The starting design was a nanobody of 116 residues, set against a mostly helical surface on the globin domain of the Yersinia pestis flavohemoprotein.

Target sequence: MLDTQTIAIVKSTIPLLAATGPKLTAHFYERMFKHHPELKNIFNMSNQSSGDQREALFNAICAYATNIENLAALLPTVERIAQKHTSLNIQPEHYPIVGEHLIATLDELFSPGQAVLDAWAKAYGVLADVFIQRES

Starting nanobody sequence: QVQLVESGGGLVRTGGSLRLSCAASGSVSSDDIMKWYRQAPGLQREWIATILDKDTIIYASSVEGRFTGSRENEETVYLYLNNLEPEDTAVYYCEVRLSDTDRSYWGQGTQVTVSS

Here is the predicted structure of the unmutated complex.
């Protein structure tokens, strides 16, 4: 479980996330695929525009930040995403890569300071562990 | 190797406006992230804006609505400072972060002084 200080820091970023919108996840995907071109086949939807994928991920990030204190409220969403990850053959080693580029994206867009980056790294780690457990 | 030069600072009265510019020399592309910061005397450097591309500019809450960024081309960005107040007095810096190397380069800054 996340400590109170980490929760407060993550929630403090919600207004900045809202102001940025799906451009945040556009930068995330661009960065990740530049460093890991092999992941394009796994994460890139051949039948959907990249805009839809960016918006869906952005909404998921905001929902997580908003509900970080009450993961029970997110269980239906977590189950739906885990089923999709299984169908896409997402592996446990993919989660550290995603985390790295999420944190780098926050740093590159906002320069929020190490305390904020550390808080998001912890929050992401908890979520990643939940997905890895559900997908095993 | 990249060098950055800020300009456009000066003395202005409360309520006034200035346009700052940052010119990069060297290999800078449209994928490179350019940012504006400021540092008032005795304070830590404060991030104020990120200019990701011509259409995407992100502002710190302290300046949103008053400052406007723009990117003229790959090497040049502007920061329009409007409705200036004395607390906006600072040295303003630009930074470029190269997307292919993650290396950052900084300018030496331009002074903005807002008088009452």

Residues are numbered sequentially along each chain, not by an antibody scheme. Every structure and every effect on binding described here was computed, and none was measured.

The nanobody used its three CDR loops and part of its framework. From CDR1, Ile33 lay against the target's His27 and Glu108, while Lys35 hydrogen-bonded to the backbone of Asp107 and Glu108 and to Ser111. In the framework, Tyr37 also bonded to the target's Ser111, and Trp47 covered Leu16, Phe110 and Ser111. From CDR2, Thr50 and Leu52 met the target's Leu109, Thr56 leaned on Lys23, and Ile58 rested on Thr20, Leu109 and Phe110. CDR3 was polar: Arg97 formed salt bridges with the target's Asp107 and Glu108, Ser99 hydrogen-bonded to Lys34, and Asp102 paired with Arg31. Each trial made one change to the template, meaning the best design so far.

The first trial changed threonine 50 to methionine, and the modelled interaction got much weaker. Thr50 had touched the target's Leu109 and hydrogen-bonded to its backbone. Methionine is longer and has no hydroxyl, so it probably gave up that bond while crowding the site. The variant could not be placed reliably on the target, and the starting design remained the template.

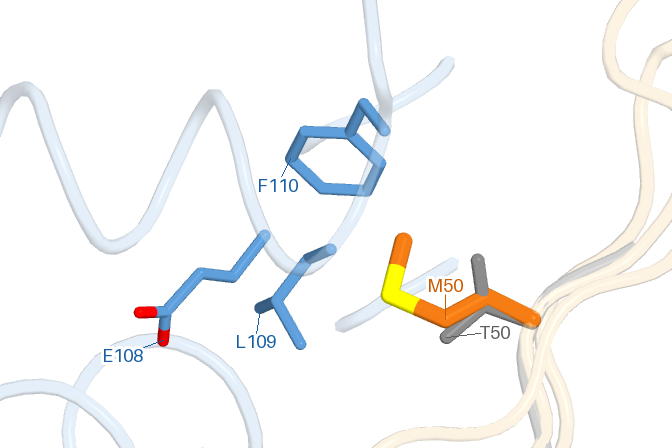
Threonine 50 to methionine, laid onto the earlier pose near Glu108, Leu109 and Phe110, with the old side chain gray, the new one orange and target residues blue. Throughout, dashed lines are the polar contacts of just the one model drawn; some don't hold up in repeat predictions, and the text doesn't count them.

Changing serine 99 to lysine, in CDR3, sent computed binding sharply up. Serine had offered a hydrogen bond to the target's Lys34. Lysine bonded to that residue through the backbone and also reached the target's Glu30 to form a salt bridge. Nearby, the binder's Asp102 gained a salt bridge with Lys34, although Ile33 and Lys35 lost some packing. A long, positive side chain within reach of an acid was the likely source of the gain. This variant became the template.

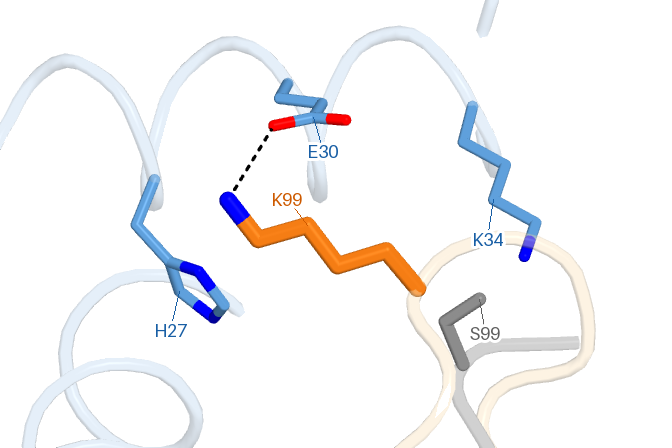
Serine 99 to lysine, with the target's His27, Glu30 and Lys34.

With leucine 52 changed to tryptophan, the design ranked far worse. In the template, this CDR2 leucine only grazed the target's Thr20, Lys23 and Leu109. Such light contact can look like room to grow, but no dependable binding arrangement emerged with tryptophan, suggesting that the large, rigid ring did not fit. Leucine was kept.

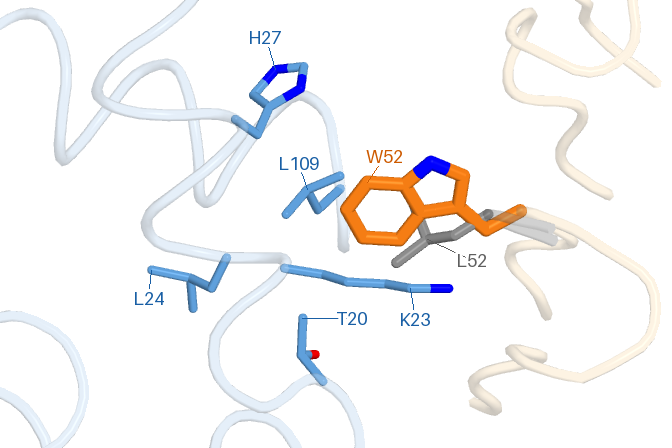
Leucine 52 to tryptophan, with the target's Thr20, Lys23, Leu24, His27 and Leu109.

The next trial, arginine 97 to histidine, was predicted to stabilize the complex. Arginine had formed a salt bridge with the target's Glu108, but its charge also lay close to the target's positive Arg31. Histidine, shorter and mostly neutral, still lay against Glu108 and hydrogen-bonded to it. The binder's Asp102 regained its salt bridge with Arg31, and Asp53 came against the target's Lys23. Relieving the repulsion apparently outweighed giving up an ion pair, and His97 joined Lys99 in the template.

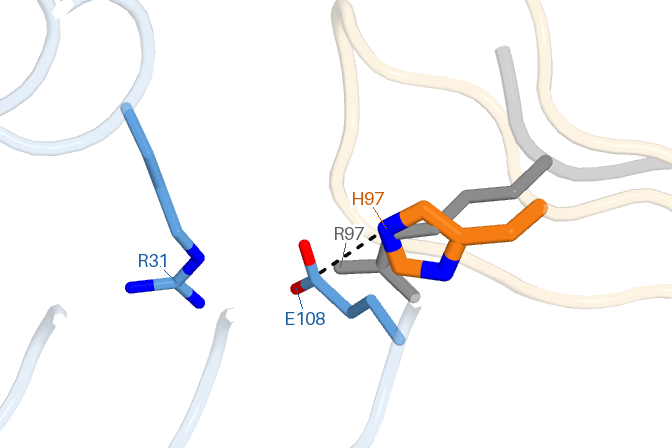
Arginine 97 to histidine, with the target's Arg31 and Glu108.

When isoleucine 58 was changed to glycine, computed binding went down. Isoleucine had covered the target's Thr20 and Phe110, whereas glycine, with no side chain, merely brushed Leu16. The binder's Asp53 and Thr56 also lost contacts with the target's Lys23. A new salt bridge from Asp55 to that lysine and closer packing by Ile33 did not compensate, probably because a well-fitted nonpolar contact had been removed. The change was dropped.

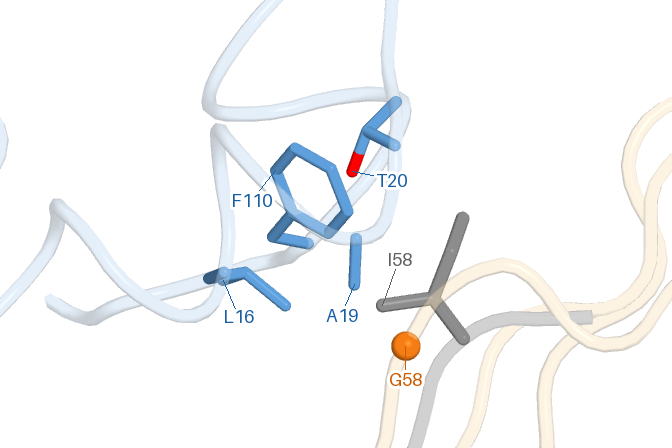
Isoleucine 58 to glycine, with the target's Leu16, Ala19, Thr20 and Phe110.

Changing lysine 99 to glutamate weakened the modelled interaction greatly. Lysine had lain along the target's His27 and paired with Glu30. Glutamate would bring a negative charge toward that same acid, and the variant found no convincing position on the target. Taken together, serine, lysine and glutamate pointed to a preference for positive charge here. Lys99 stayed.

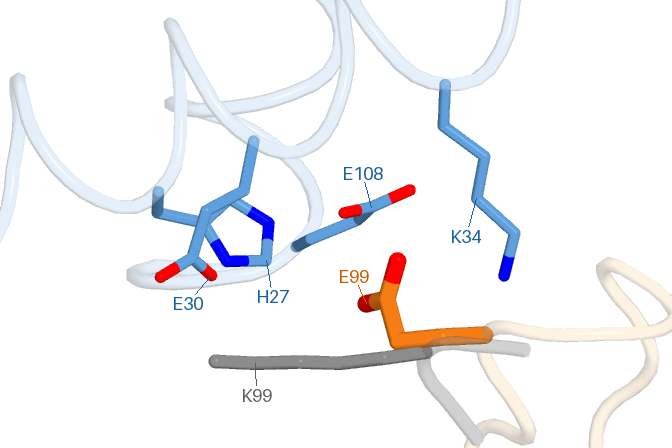
Lysine 99 to glutamate, with the target's His27, Glu30, Lys34 and Glu108.

The design ranked better after aspartate 102 was changed to glutamate. Aspartate already made salt bridges with the target's Arg31 and Lys34 and a hydrogen bond to His35. Glutamate kept all of these and also settled against Lys34 and His35, though it too lay near the like charge of Glu108. The binder's Asp100 gained a backbone hydrogen bond to Lys34, and Ile58 reached the target's Ala19, while Asp53 lost its packing on Lys23. One extra methylene seems to have let the same charge fit more snugly. Glu102 was carried forward.

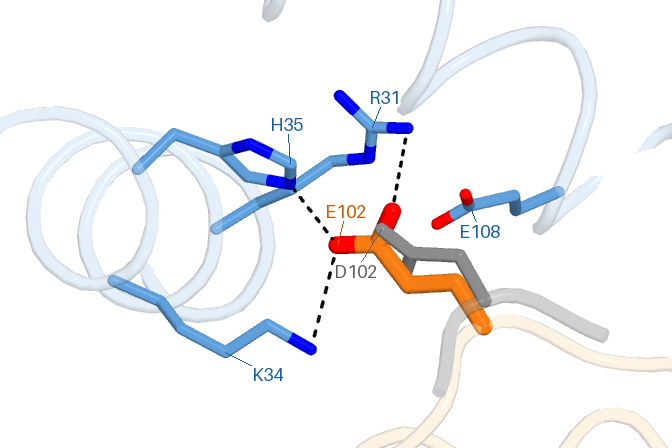
Aspartate 102 to glutamate, with the target's Arg31, Lys34, His35 and Glu108.

In CDR1, isoleucine 33 to threonine made the modelled interaction weaker. By this point isoleucine only skimmed the target's His27, Glu108 and Leu109, and threonine skimmed just the last two. The binder's Ile58 also drew away from Ala19, and Lys99 from His27. A smaller, more polar side chain may have suited the spot less well, but such faint contacts explained little. The template kept isoleucine.

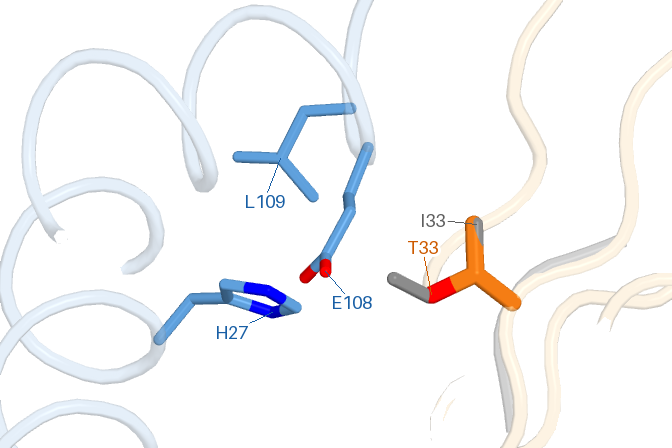
Isoleucine 33 to threonine, with the target's His27, Glu108 and Leu109.

Changing serine 29 to phenylalanine left computed binding about where it was. Neither side chain made lasting contact with the target from this part of CDR1, so the aromatic ring presumably had nothing to bury itself against. The template was unchanged.

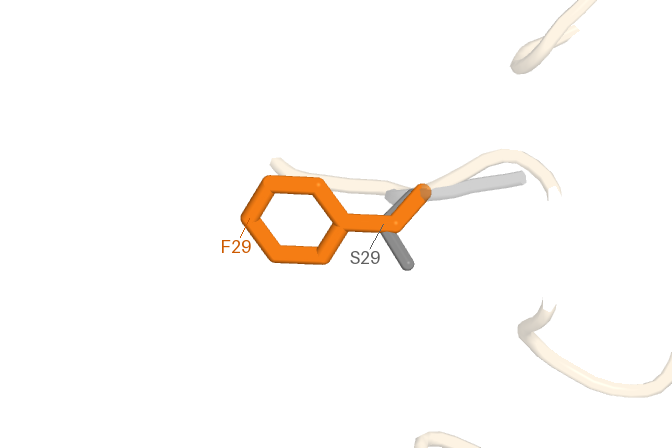
Serine 29 to phenylalanine, with no target residue near enough to be drawn.

Threonine 56 to aspartate was predicted to destabilize the complex. Threonine had rested on the target's Lys23 and hydrogen-bonded to it. Aspartate stayed in contact and formed a salt bridge, but the binder's Asp53 lost its own salt bridge to the same lysine. Packing of Ile58 on Ala19 and of Lys99 on His27 went as well. The two acids may have competed for one partner, so that an ion pair was moved and none was added. Thr56 was retained.

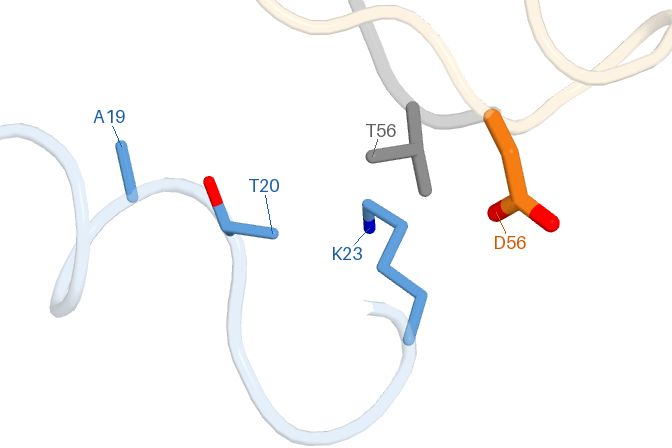
Threonine 56 to aspartate, with the target's Ala19, Thr20 and Lys23.

Computed binding fell steeply when isoleucine 58 was changed to histidine. Like isoleucine, histidine touched the target's Ala19, Thr20 and Phe110, and it added contact with Leu16 and a hydrogen bond to Thr20. The binder's Ile33 and Lys35 gained contacts too, while Trp47 lost its hold on Leu16. The contacts alone did not account for so large a fall. Possibly a polar ring was costly to bury in this largely nonpolar patch and disturbed Trp47. Isoleucine stayed.

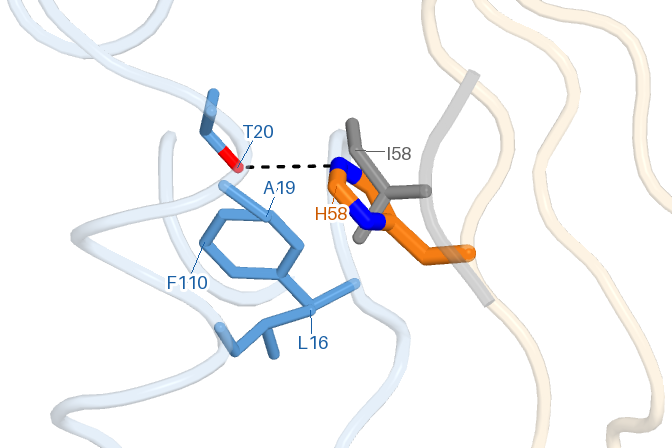
Isoleucine 58 to histidine, with the target's Leu16, Ala19, Thr20 and Phe110.

With isoleucine 33 changed to methionine, the design ranked about the same. Methionine pressed on the target's Glu108 and Leu109, which isoleucine had only skimmed, but the binder's Ile58 lost Ala19 and Lys99 lost His27. Threonine had incurred those same losses without the closer packing, so here gain and loss may have cancelled. The change was not adopted.

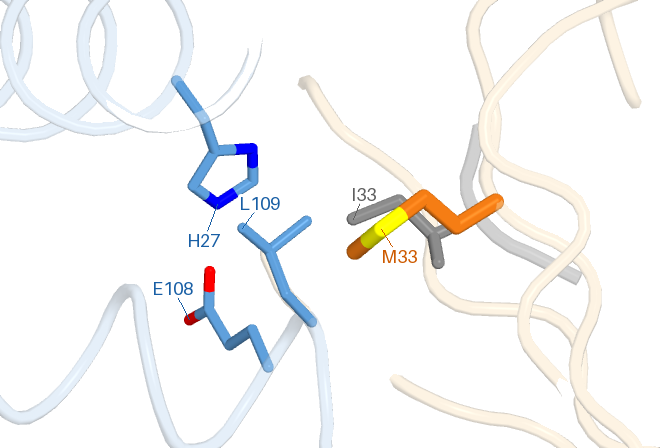
Isoleucine 33 to methionine, with the target's His27, Glu108 and Leu109.

Aspartate 100 to asparagine had no clear effect on the modelled interaction. Both residues made a backbone hydrogen bond to the target's Lys34. That bond did not appear to need the side chain's charge, and the template kept Asp100.

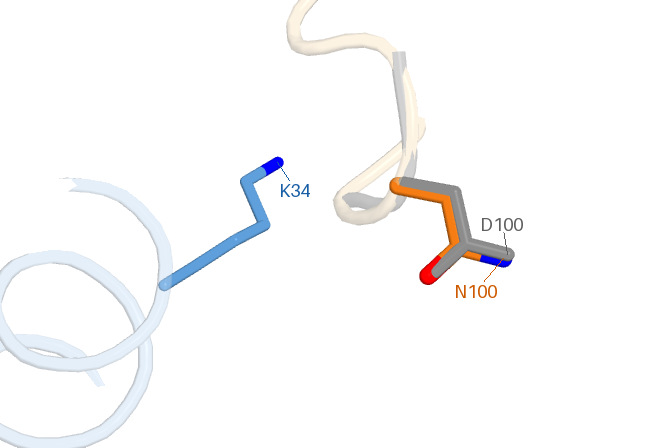
Aspartate 100 to asparagine, with the target's Lys34.

Changing threonine 50 to serine was predicted neither to stabilize nor to destabilize the complex. Serine preserved the hydrogen bond to the backbone of the target's Leu109, and the binder's Ile33 moved against that leucine. Set beside the methionine result, this suggested that a small side chain with a hydroxyl mattered and that threonine's methyl group was dispensable. Thr50 remained.

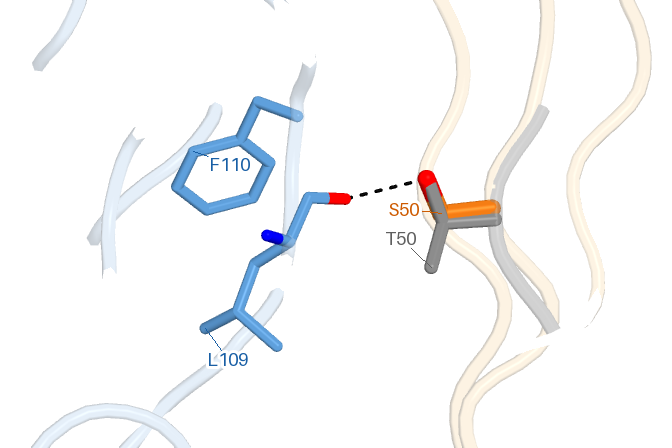
Threonine 50 to serine, with the target's Leu109 and Phe110.

The change of lysine 35 to isoleucine ranked far worse. The binder's lysine had hydrogen-bonded to the backbone of the target's Glu108 and to Ser111, where a helix ends and gives way to a loop. Exposed carbonyls at such a helix end are good partners for a positive amino group. Isoleucine's side chain could supply neither bond nor charge, which probably explains why no trustworthy complex was obtained. Lysine was kept.

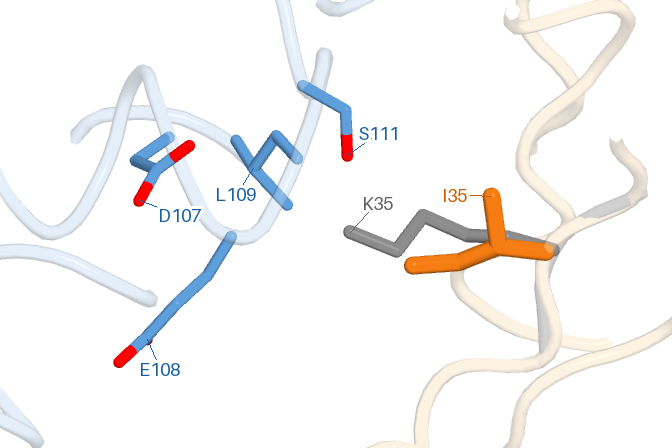
Lysine 35 to isoleucine, laid onto the earlier pose near the target's Asp107, Glu108, Leu109 and Ser111.

Leucine 52 to aspartate made the modelled interaction much weaker. Leucine had rested on the target's Leu109, whereas aspartate held no stable contact. The binder's Lys35, Tyr37 and Trp47 picked up new contacts, but Trp47 left Ser111, Ile58 left Phe110, and Asp53 lost its salt bridge to Lys23. With both a bulky ring and a short acid faring badly, the position appeared to need a medium-sized nonpolar group. The change was discarded.

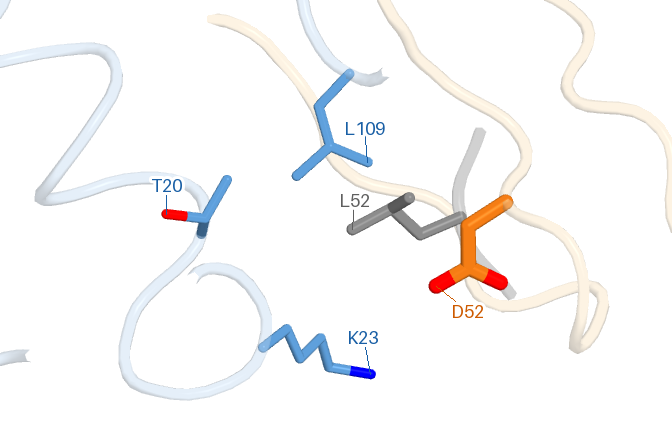
Leucine 52 to aspartate, with the target's Thr20, Lys23 and Leu109.

The best design overall carried three changes, all in CDR3: serine 99 to lysine, arginine 97 to histidine, and aspartate 102 to glutamate. It ranked far better than the start, and its interface was predicted with confidence.

Final nanobody sequence: QVQLVESGGGLVRTGGSLRLSCAASGSVSSDDIMKWYRQAPGLQREWIATILDKDTIIYASSVEGRFTGSRENEETVYLYLNNLEPEDTAVYYCEVHLKDTERSYWGQGTQVTVSS

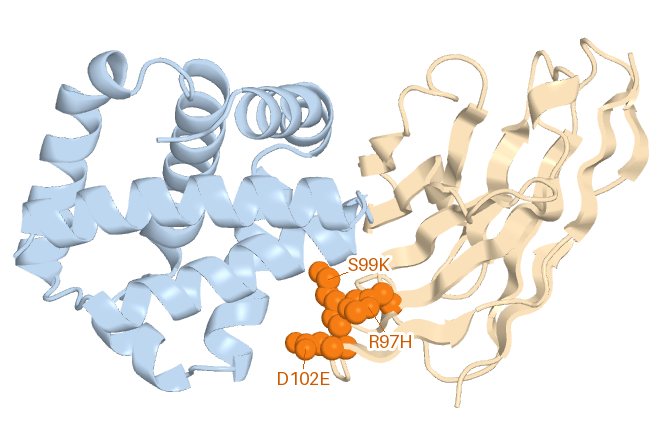
The whole final complex, with the target pale blue, the binder pale orange and the side chains that differ from the start as orange spheres.

For this target, the predictions favored a CDR3 matched closely to the local charges: lysine at 99 facing the target's Glu30, glutamate at 102 reaching Arg31, Lys34 and His35, and histidine at 97 bonding to Glu108 without repelling Arg31. They favored keeping the binder's Lys35 and a small hydroxyl side chain at 50 to bond to the target's backbone at Glu108 and Leu109. They also favored aliphatic side chains at binder positions 52 and 58, against the target's Leu109 and its patch of Ala19, Thr20 and Phe110, with isoleucine or methionine at 33. The framework's Tyr37 and Trp47 stayed in the interface but were never varied, while the changes at 29 and 100 made little difference.

The predictions argued against an acid at binder position 99, an acid at 56 competing with Asp53, added bulk at 50 or 52, loss of the side chain at 58, and polar replacements at 33, 52 or 58. A new salt bridge or hydrogen bond was expected to help only where the surrounding interface could accommodate it.